# Designing a nanobody against the sulfurtransferase TusB

Target, TusB from Pseudomonadota: MILHTVNKSPSTSNTLQECLYSASSGDSVLFIEDGVYGATSAFKERLRDDLSYFVLQNDAAARGLSACLLTGQCQPVDYSGFVELTEQADSVCSWF

Starting nanobody, numbered sequentially along the chain: EVQLLESGGGEVQPGGSLRLSCAASGFTISDGLMSWYRQAPGKQREWVSTIYRSGGTVYAESVKGRFTISRDNAKNTLYLQMSSLRAEDTAVYYCARFSSSGSSSSSIGSFVWGQGTLVTVKP

A model of the two together, with the target as the first chain:
Amino acid sequence: MILHTVNKSPSTSNTLQECLYSASSGDSVLFIEDGVYGATSAFKERLRDDLSYFVLQNDAAARGLSACLLTGQCQPVDYSGFVELTEQADSVCSWF
Amino acid sequence: EVQLLESGGGEVQPGGSLRLSCAASGFTISDGLMSWYRQAPGKQREWVSTIYRSGGTVYAESVKGRFTISRDNAKNTLYLQMSSLRAEDTAVYYCARFSSSGSSSSSIGSFVWGQGTLVTVKP
């Protein structure tokens, strides 16, 4: 299992699309920084059903997105959760 | 087969307390993230709290300081201690498991859900 981190908004960058094209079934995606826009209902149709999604809670809150997140499809985590996910992954792939 | 069964819901007065339980079978609850979610009538399912493999916890702002997530690894059971309950806490509460090894199902993400337990905070 690879943990992919995405830090660019899908509205301004192809970073999420590139990540989703490259990810293997069962991988995890963590939305951070501006990437948290990818965890909203506006971009739901771009997400794969065979991946697991996480969103950094502080980054979403800083952008006013807490009410817009795909609850039940994307797991909110804090910075401790980010560390936990990184430690549990076989490797981490950063998409910027 | 992975199963999650919630219990402990019921009716309670504002300011009251309840403890929810989630009995897990088919997997070890300490091997992944475990979460509580809730869904009020007519609303989307809302995240409440998560306990990490390490035992670290995180809470939604709306419940921070009032709810405590915990687990008993010997009983393979997840708990949610709720206190200072308010009318807006009325919902069906679900426990959920996230698997770090990915999912064999076609559902979005690797979440496995319980059937839910109803909590009603009467005005």
């Amino acid at each position: 299992m690879i943990l992919h981190t995405v830090n660019k908004s899908p509205s301004t960058s192809n970073t999420l699309q590139e990540c989703l094209y490259s990810a293997s079934s069962g991988d995890s995606v963590l939305f951070i920084e501006d990437g948290v826009y990818g965890a909203t209902s506006a971009f739901k149709e771009r997400l794969r059903d065979d991946l697991s999604y996480f969103v950094l809670q502080n980054d979403a809150a800083a952008r006013g997105l807490s009410a817009c997140l795909l609850t039940g499809q994307c797991q909110p985590v804090d910075y401790s959760g980010f560390v936990e996910l990184t430690e549990q992954a076989d490797s981490v792939c950063s998409w910027f | 087969e992975v199963q999650l069964l919630e219990s402990g819901g019921g009716e309670v007065q504002p300011g009251g307390s309840l403890r929810l339980s989630c009995a897990a079978s088919g997997f070890t609850i300490s091997d992944g993230l475990m979460s509580w979610y809730r869904q009020a009538p007519g609303k989307q399912r809302e995240w409440v709290s998560t306990i990490y493999r390490s035992g670290g916890t995180v809470y939604a702002e709306s419940v921070k300081g009032r709810f405590t997530i915990s687990r008993d690894n010997a009983k393979n059971t997840l708990y949610l201690q709720m206190s200072s309950l308010r009318a807006e806490d009325t919902a069906v509460y679900y426990c959920a498991r996230f698997s770090s090894s990915g999912s064999s199902s076609s559902s979005i993400g690797s979440f496995v859900w319980g059937q839910g337990t109803l909590v009603t905070v009467k005005p």

All structures and binding outcomes described here were computed, not measured in experiments.

## 1. Tyr52Ala

The first design replaced Tyr52 in the binder's CDR2 with alanine. The tyrosine had hydrogen-bonded to target Asp78, including its backbone, and rested against Asp78, Ser80, Gly81 and Glu84. Predicted affinity fell sharply, and the starting nanobody remained the template. No reliable binding mode emerged, probably because a methyl group could replace neither the ring's packing nor its hydroxyl.

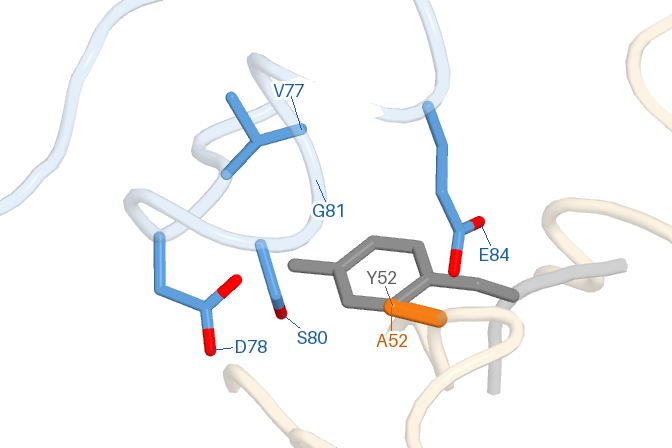
Tyr52Ala is shown with the old side chain gray, the new one orange, and target Val77, Asp78, Ser80, Gly81 and Glu84 blue. The close-ups each come from a single predicted structure, whose polar contacts are dashed; only those that persist from model to model count as bonds in the text.

## 2. Tyr52Gly, Val58Lys, Phe111Thr

Tyr52Gly was combined with Val58Lys in CDR2 and Phe111Thr in CDR3. The valine had touched target Asp78, and the phenylalanine target Gln75. The design ranked far lower and could not be placed with confidence. Losing the tyrosine may have been enough, although the other substitutions could have contributed.

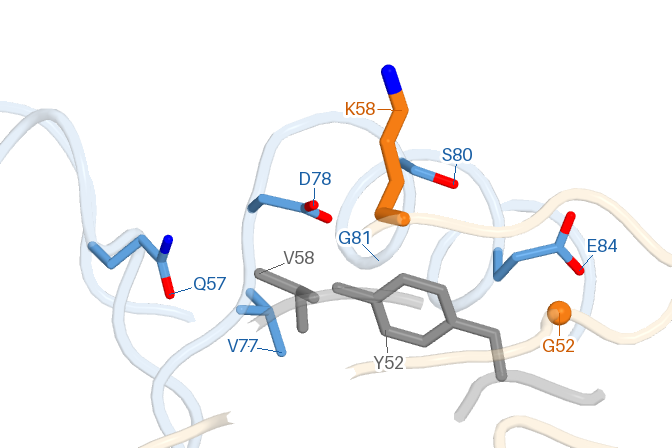
Tyr52Gly and Val58Lys appear beside target Gln57, Asp78, Ser80 and Glu84.

## 3. Thr50Leu, Ser106Lys, Ile108Thr

Thr50Leu changed a CDR2 residue that had hydrogen-bonded to target Gln75. In CDR3, Ser106Lys replaced a residue without lasting contacts, and Ile108Thr one that grazed target Gln73. Predicted binding was reduced. Leu50 lay against target Gln75 without the hydrogen bond, and the binder shifted, separating its Trp47 from target Gln57 and its Val58 from target Asp78. The lost polar contact was one plausible cause.

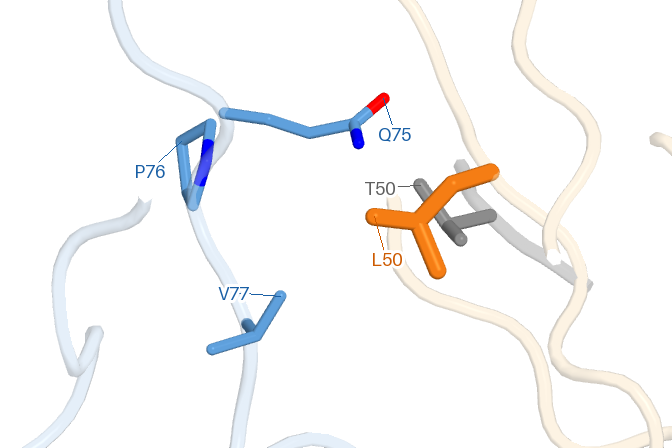
Thr50Leu is drawn with target Gln75, Pro76 and Val77.

## 4. Gly102Tyr

Gly102 in CDR3, which had no persistent target contact, became tyrosine. Predicted affinity rose, and this design became the template. Tyr102 found no steady partner either, but binder Ser100 now met target Met1, and binder Phe111 met target Phe54. Replacing a flexible glycine may have helped indirectly by shaping the loop.

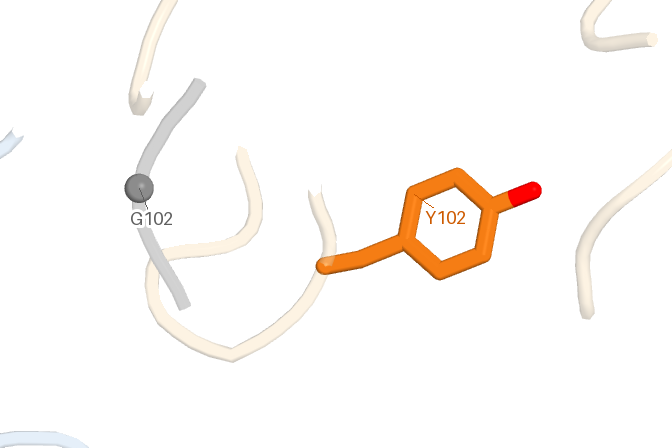
Gly102Tyr is shown with no target residue near enough to draw.

## 5. Ser54Asp

Ser54 in CDR2, only lightly touching target Glu84 in this template, became aspartate. The design was predicted to bind far worse. It gave no dependable complex, and repulsion between the new carboxylate and that glutamate was a likely reason.

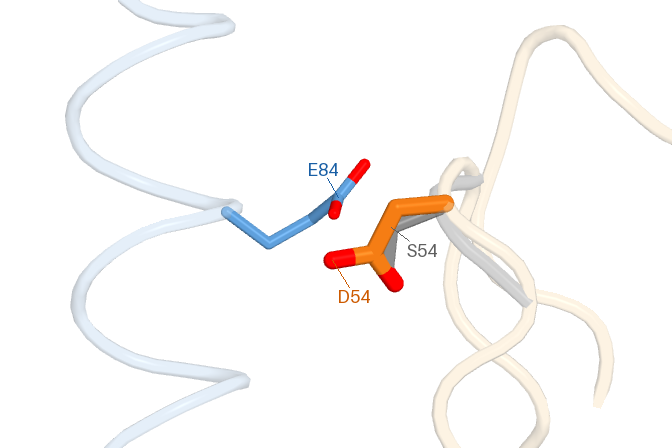
Ser54Asp is overlaid on the template's pose beside target Glu84.

## 6. Tyr52Thr, Ser99Lys, Phe111Leu

Tyr52Thr altered the partner of target Asp78, while Ser99Lys and Phe111Leu altered CDR3. The serine had brushed target Gln88, and the phenylalanine had lain against target Phe54 and Gln75. Predicted binding was greatly reduced, with no convincing placement. Threonine kept a hydroxyl but presumably lacked tyrosine's reach, though its effect was not isolated.

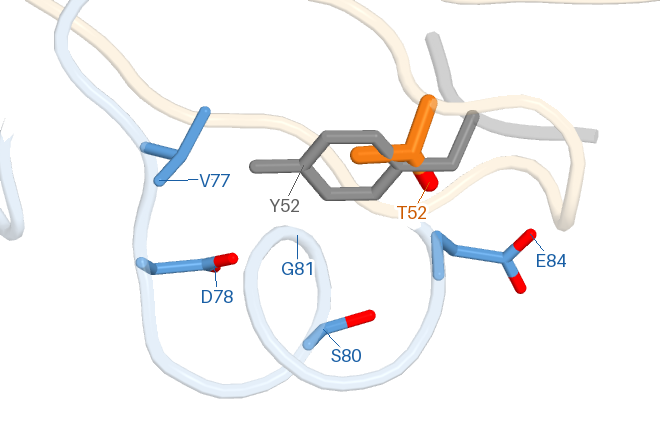
Tyr52Thr appears with target Asp78, Ser80, Gly81 and Glu84.

## 7. Ser35Asp, Arg53Ala, Phe111Tyr

Ser35Asp replaced a CDR1 residue hydrogen-bonded to target Gln75, Arg53Ala a CDR2 residue salt-bridged to target Glu84, and Phe111Tyr the ring beside target Phe54 and Gln75. The design ranked far below the template, and its binding mode was uncertain. Burying a charge or losing the salt bridge could each have been costly.

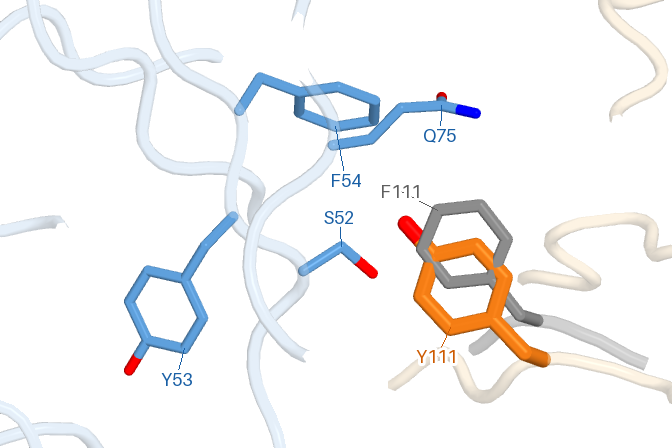
Phe111Tyr is overlaid on the template's pose near target Ser52, Tyr53, Phe54 and Gln75.

## 8. Leu33Arg

Leu33 in CDR1, loosely touching target Phe54, Gln75, Glu84 and Gln88, became arginine. Predicted affinity fell steeply, and no well-defined complex remained. Despite the nearby glutamate, a long charged side chain probably fitted this partly nonpolar site poorly.

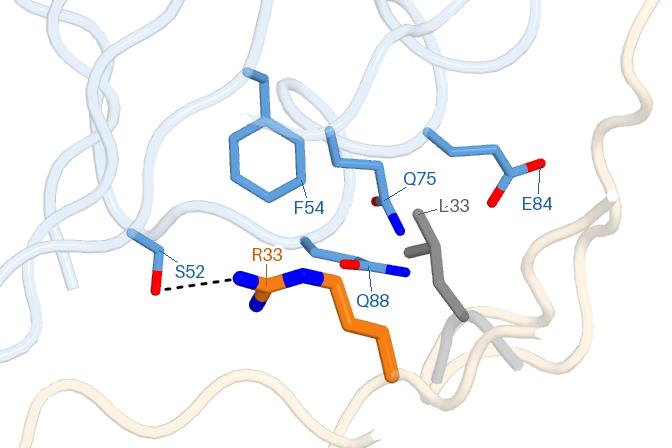
Leu33Arg is shown among target Ser52, Phe54, Gln75, Glu84 and Gln88.

## 9. Leu33Asn, Ser54Gln, Tyr59Leu

Leu33Asn changed the same leucine, alongside Ser54Gln and Tyr59Leu in CDR2, where the old residues had skimmed target Glu84 and Gln57, respectively. This design was predicted to bind much worse and had no reliable orientation. The result fitted a nonpolar preference at binder position 33 without proving it.

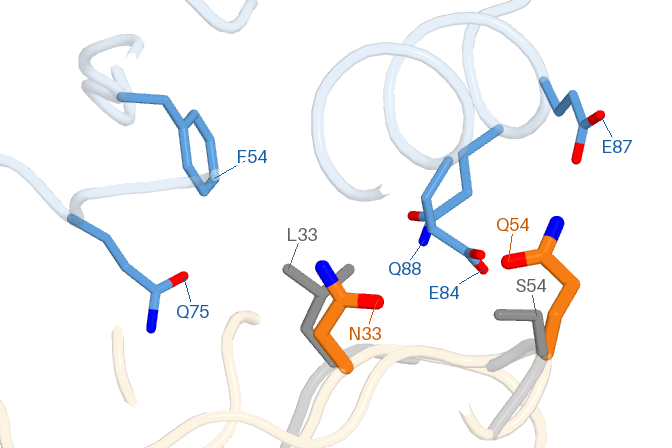
Leu33Asn and Ser54Gln are overlaid on the template's pose with target Phe54, Gln75, Glu84 and Gln88.

## 10. Leu33Met, Val58Leu, Phe98Leu

Leu33Met and Val58Leu replaced loosely engaged residues, the valine by now only grazing target Gln57 and Asp78. Phe98Leu removed a CDR3 ring that had contacted target Ser52, Phe54 and Leu85. The modelled interface improved greatly, and all three substitutions entered the template.

Binder Met33 nestled against target Glu84 and Leu85 and hydrogen-bonded through its backbone to that glutamate. Binder Leu58 reached target Gln57, Val77 and Asp78, while Leu98 kept only target Phe54. Framework Tyr37 gained packing with target Gly72 and Gln75, although binder Tyr52 and Phe111 lost theirs with target Glu84 and Gln75, respectively. The reshaped nonpolar side chains probably fitted the surface more closely, but none could be credited alone.

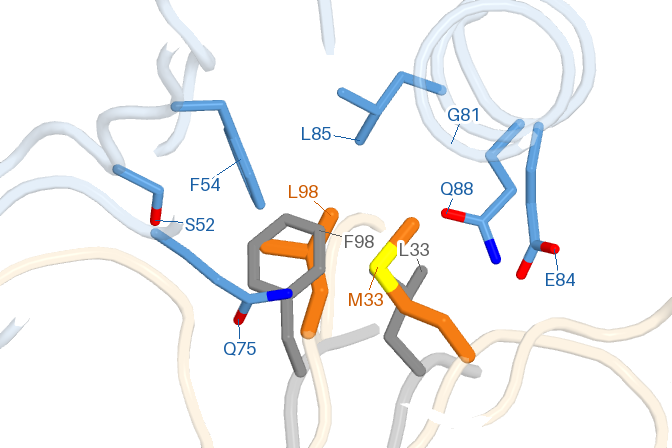
Phe98Leu and Leu33Met appear with target Ser52, Phe54, Glu84 and Leu85.

## 11. Met33Lys, Leu58His, Tyr59Thr

Met33Lys replaced the residue against target Glu84 and Leu85, Leu58His the one against target Gln57, Val77 and Asp78, and Tyr59Thr a marginal neighbour of target Gln57. Predicted binding was severely reduced, leaving no trustworthy complex. Putting polar groups at two packing positions was the likely problem.

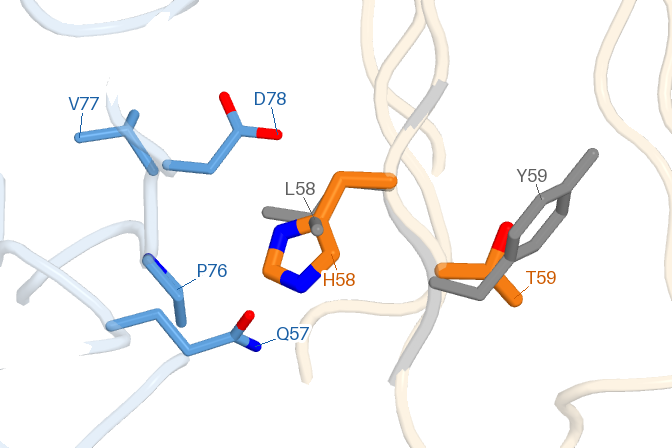
Leu58His and Tyr59Thr are overlaid on the template's pose near target Gln57, Pro76, Val77 and Asp78.

## 12. Ser110Gly

Ser110 in CDR3 became glycine. It had hydrogen-bonded to the backbone of target Gly26 and, through its own backbone, to target Ser52. The design ranked higher and became the template. Gly110 lost both bonds and merely brushed target Ser52, so the contacts did not explain the gain.

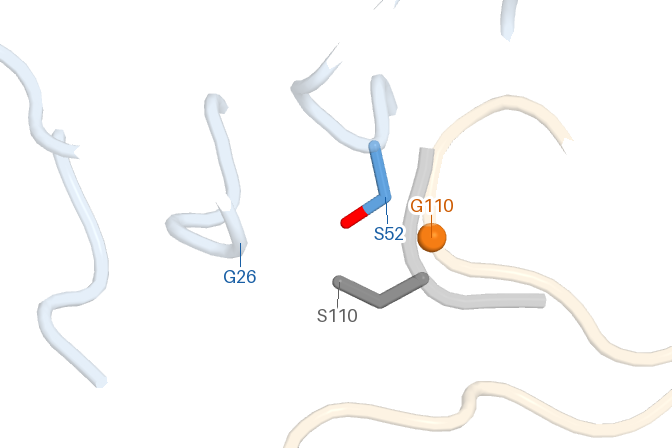
Ser110Gly is drawn with target Gly26 and Ser52.

## 13. Thr50Asn, Arg53Tyr, Ser100Trp

Thr50Asn changed a hydrogen-bond partner of target Gln75, and Arg53Tyr a residue whose backbone bonded to target Glu84. Ser100Trp enlarged a CDR3 residue that no longer had a steady contact. Predicted affinity fell markedly.

New hydrogen bonds nevertheless joined Asn50 to the backbone of target Pro76, Tyr53 to target Glu87, and Trp100 to target Gln88. The tryptophan also covered target Met1, Ser28 and Leu85. Meanwhile, binder Met33 lost its packing with target Glu84 and Leu85, and binder Tyr37 with target Gly72. The added contacts may have displaced more valuable ones.

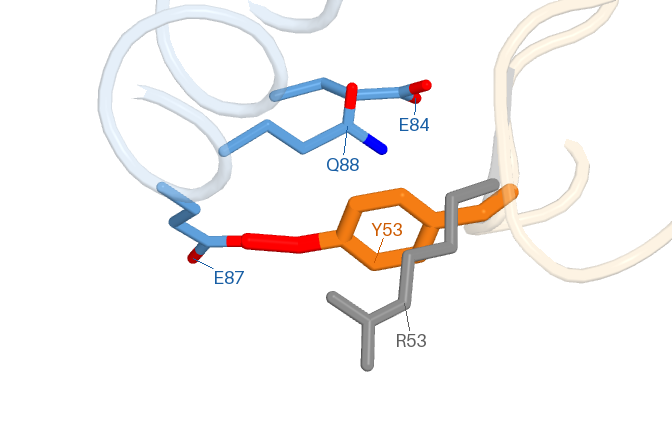
Arg53Tyr is shown beside target Glu84, Glu87 and Gln88.

## 14. Asp31Asn

Asp31 in CDR1, whose backbone hydrogen-bonded to target Gln88, became asparagine. Predicted binding was essentially unchanged, and the template kept aspartate. The bond persisted, presumably because it did not depend on the side chain's charge.

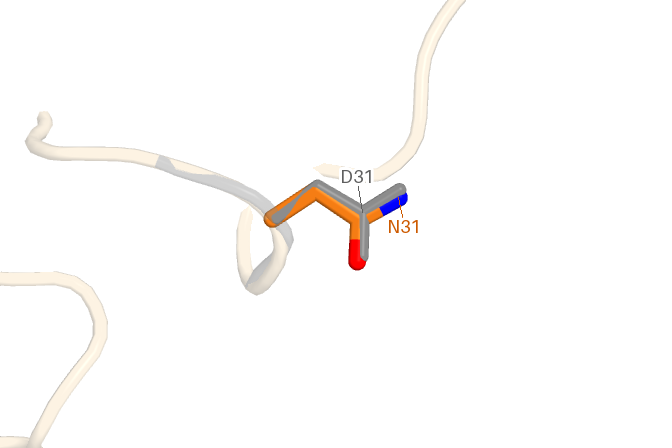
Asp31Asn appears with no target residue close enough to draw.

## 15. Tyr59Asp

Binder Tyr59, in glancing contact with target Gln57, became aspartate. The design ranked about level with the template and was not carried forward. Asp59 had no stable target contact, suggesting that this position contributed little.

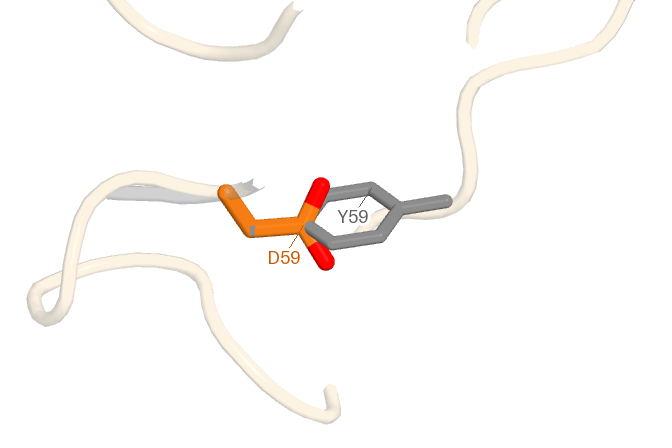
Tyr59Asp is shown without any target residue in drawing range.

## 16. Thr50Gln, Leu58His, Phe111Tyr

Thr50Gln lengthened a partner of target Gln75. Leu58His replaced the leucine against target Gln57, Val77 and Asp78, and Phe111Tyr the ring against target Ser52 and Phe54. The modelled interface deteriorated substantially.

Binder Gln50 and Tyr111 both hydrogen-bonded to target Gln75, Gln50 also to the backbone of target Pro76, and His58 to target Gln57. However, the ring at binder position 111 left its former partners, and binder Tyr37 stopped packing with target Gln75. Hydrogen bonds from binder Asp31 to target Gln88 and from framework Arg45 to target Gly72 also disappeared. Satisfying the new polar groups may have disturbed the wider fit.

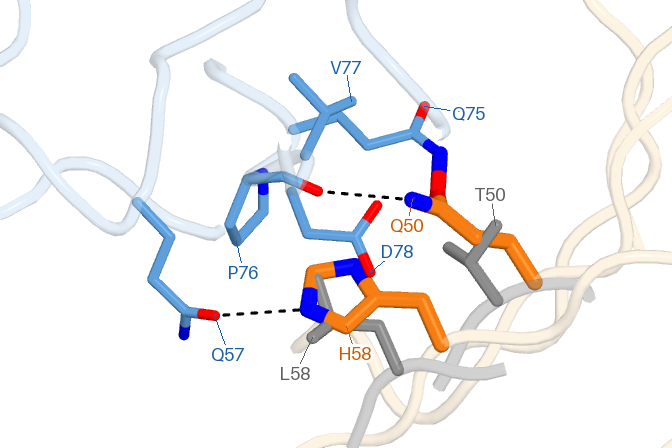
Leu58His and Thr50Gln appear with target Gln57, Gln75, Pro76, Val77 and Asp78.

## What the predictions favored

The best overall was design 12, which carried Leu33Met, Val58Leu, Phe98Leu, Gly102Tyr and Ser110Gly. It ranked far higher than the start, with a confidently modelled interface.

Final sequence: EVQLLESGGGEVQPGGSLRLSCAASGFTISDGMMSWYRQAPGKQREWVSTIYRSGGTLYAESVKGRFTISRDNAKNTLYLQMSSLRAEDTAVYYCARLSSSYSSSSSIGGFVWGQGTLVTVKP

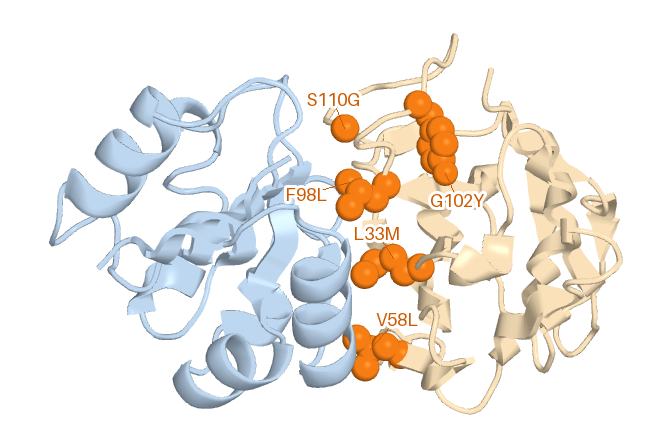
The final complex is shown with the target pale blue, the binder pale orange and the substituted side chains as orange spheres.

The predictions favored tyrosine at binder position 52, supplying a ring and hydrogen bonds around target Asp78. They also favored nonpolar packing: binder Met33 against target Glu84 and Leu85, Leu58 near target Val77, and Leu98 and Phe111 against target Phe54. The binder's small polar Ser35 and Thr50 bonded to target Gln75, while framework Tyr37, Arg45 and Trp47 engaged the target stretch from Thr71 to Pro76. In CDR3, Tyr102 and Gly110 each helped despite little direct contact.

The changes to avoid, by these predictions, were shrinking binder Tyr52, placing charged or polar residues at binder position 33, and setting aspartate at binder position 54 beside target Glu84. Designs that gained hydrogen bonds at the expense of established packing and backbone contacts also ranked far lower.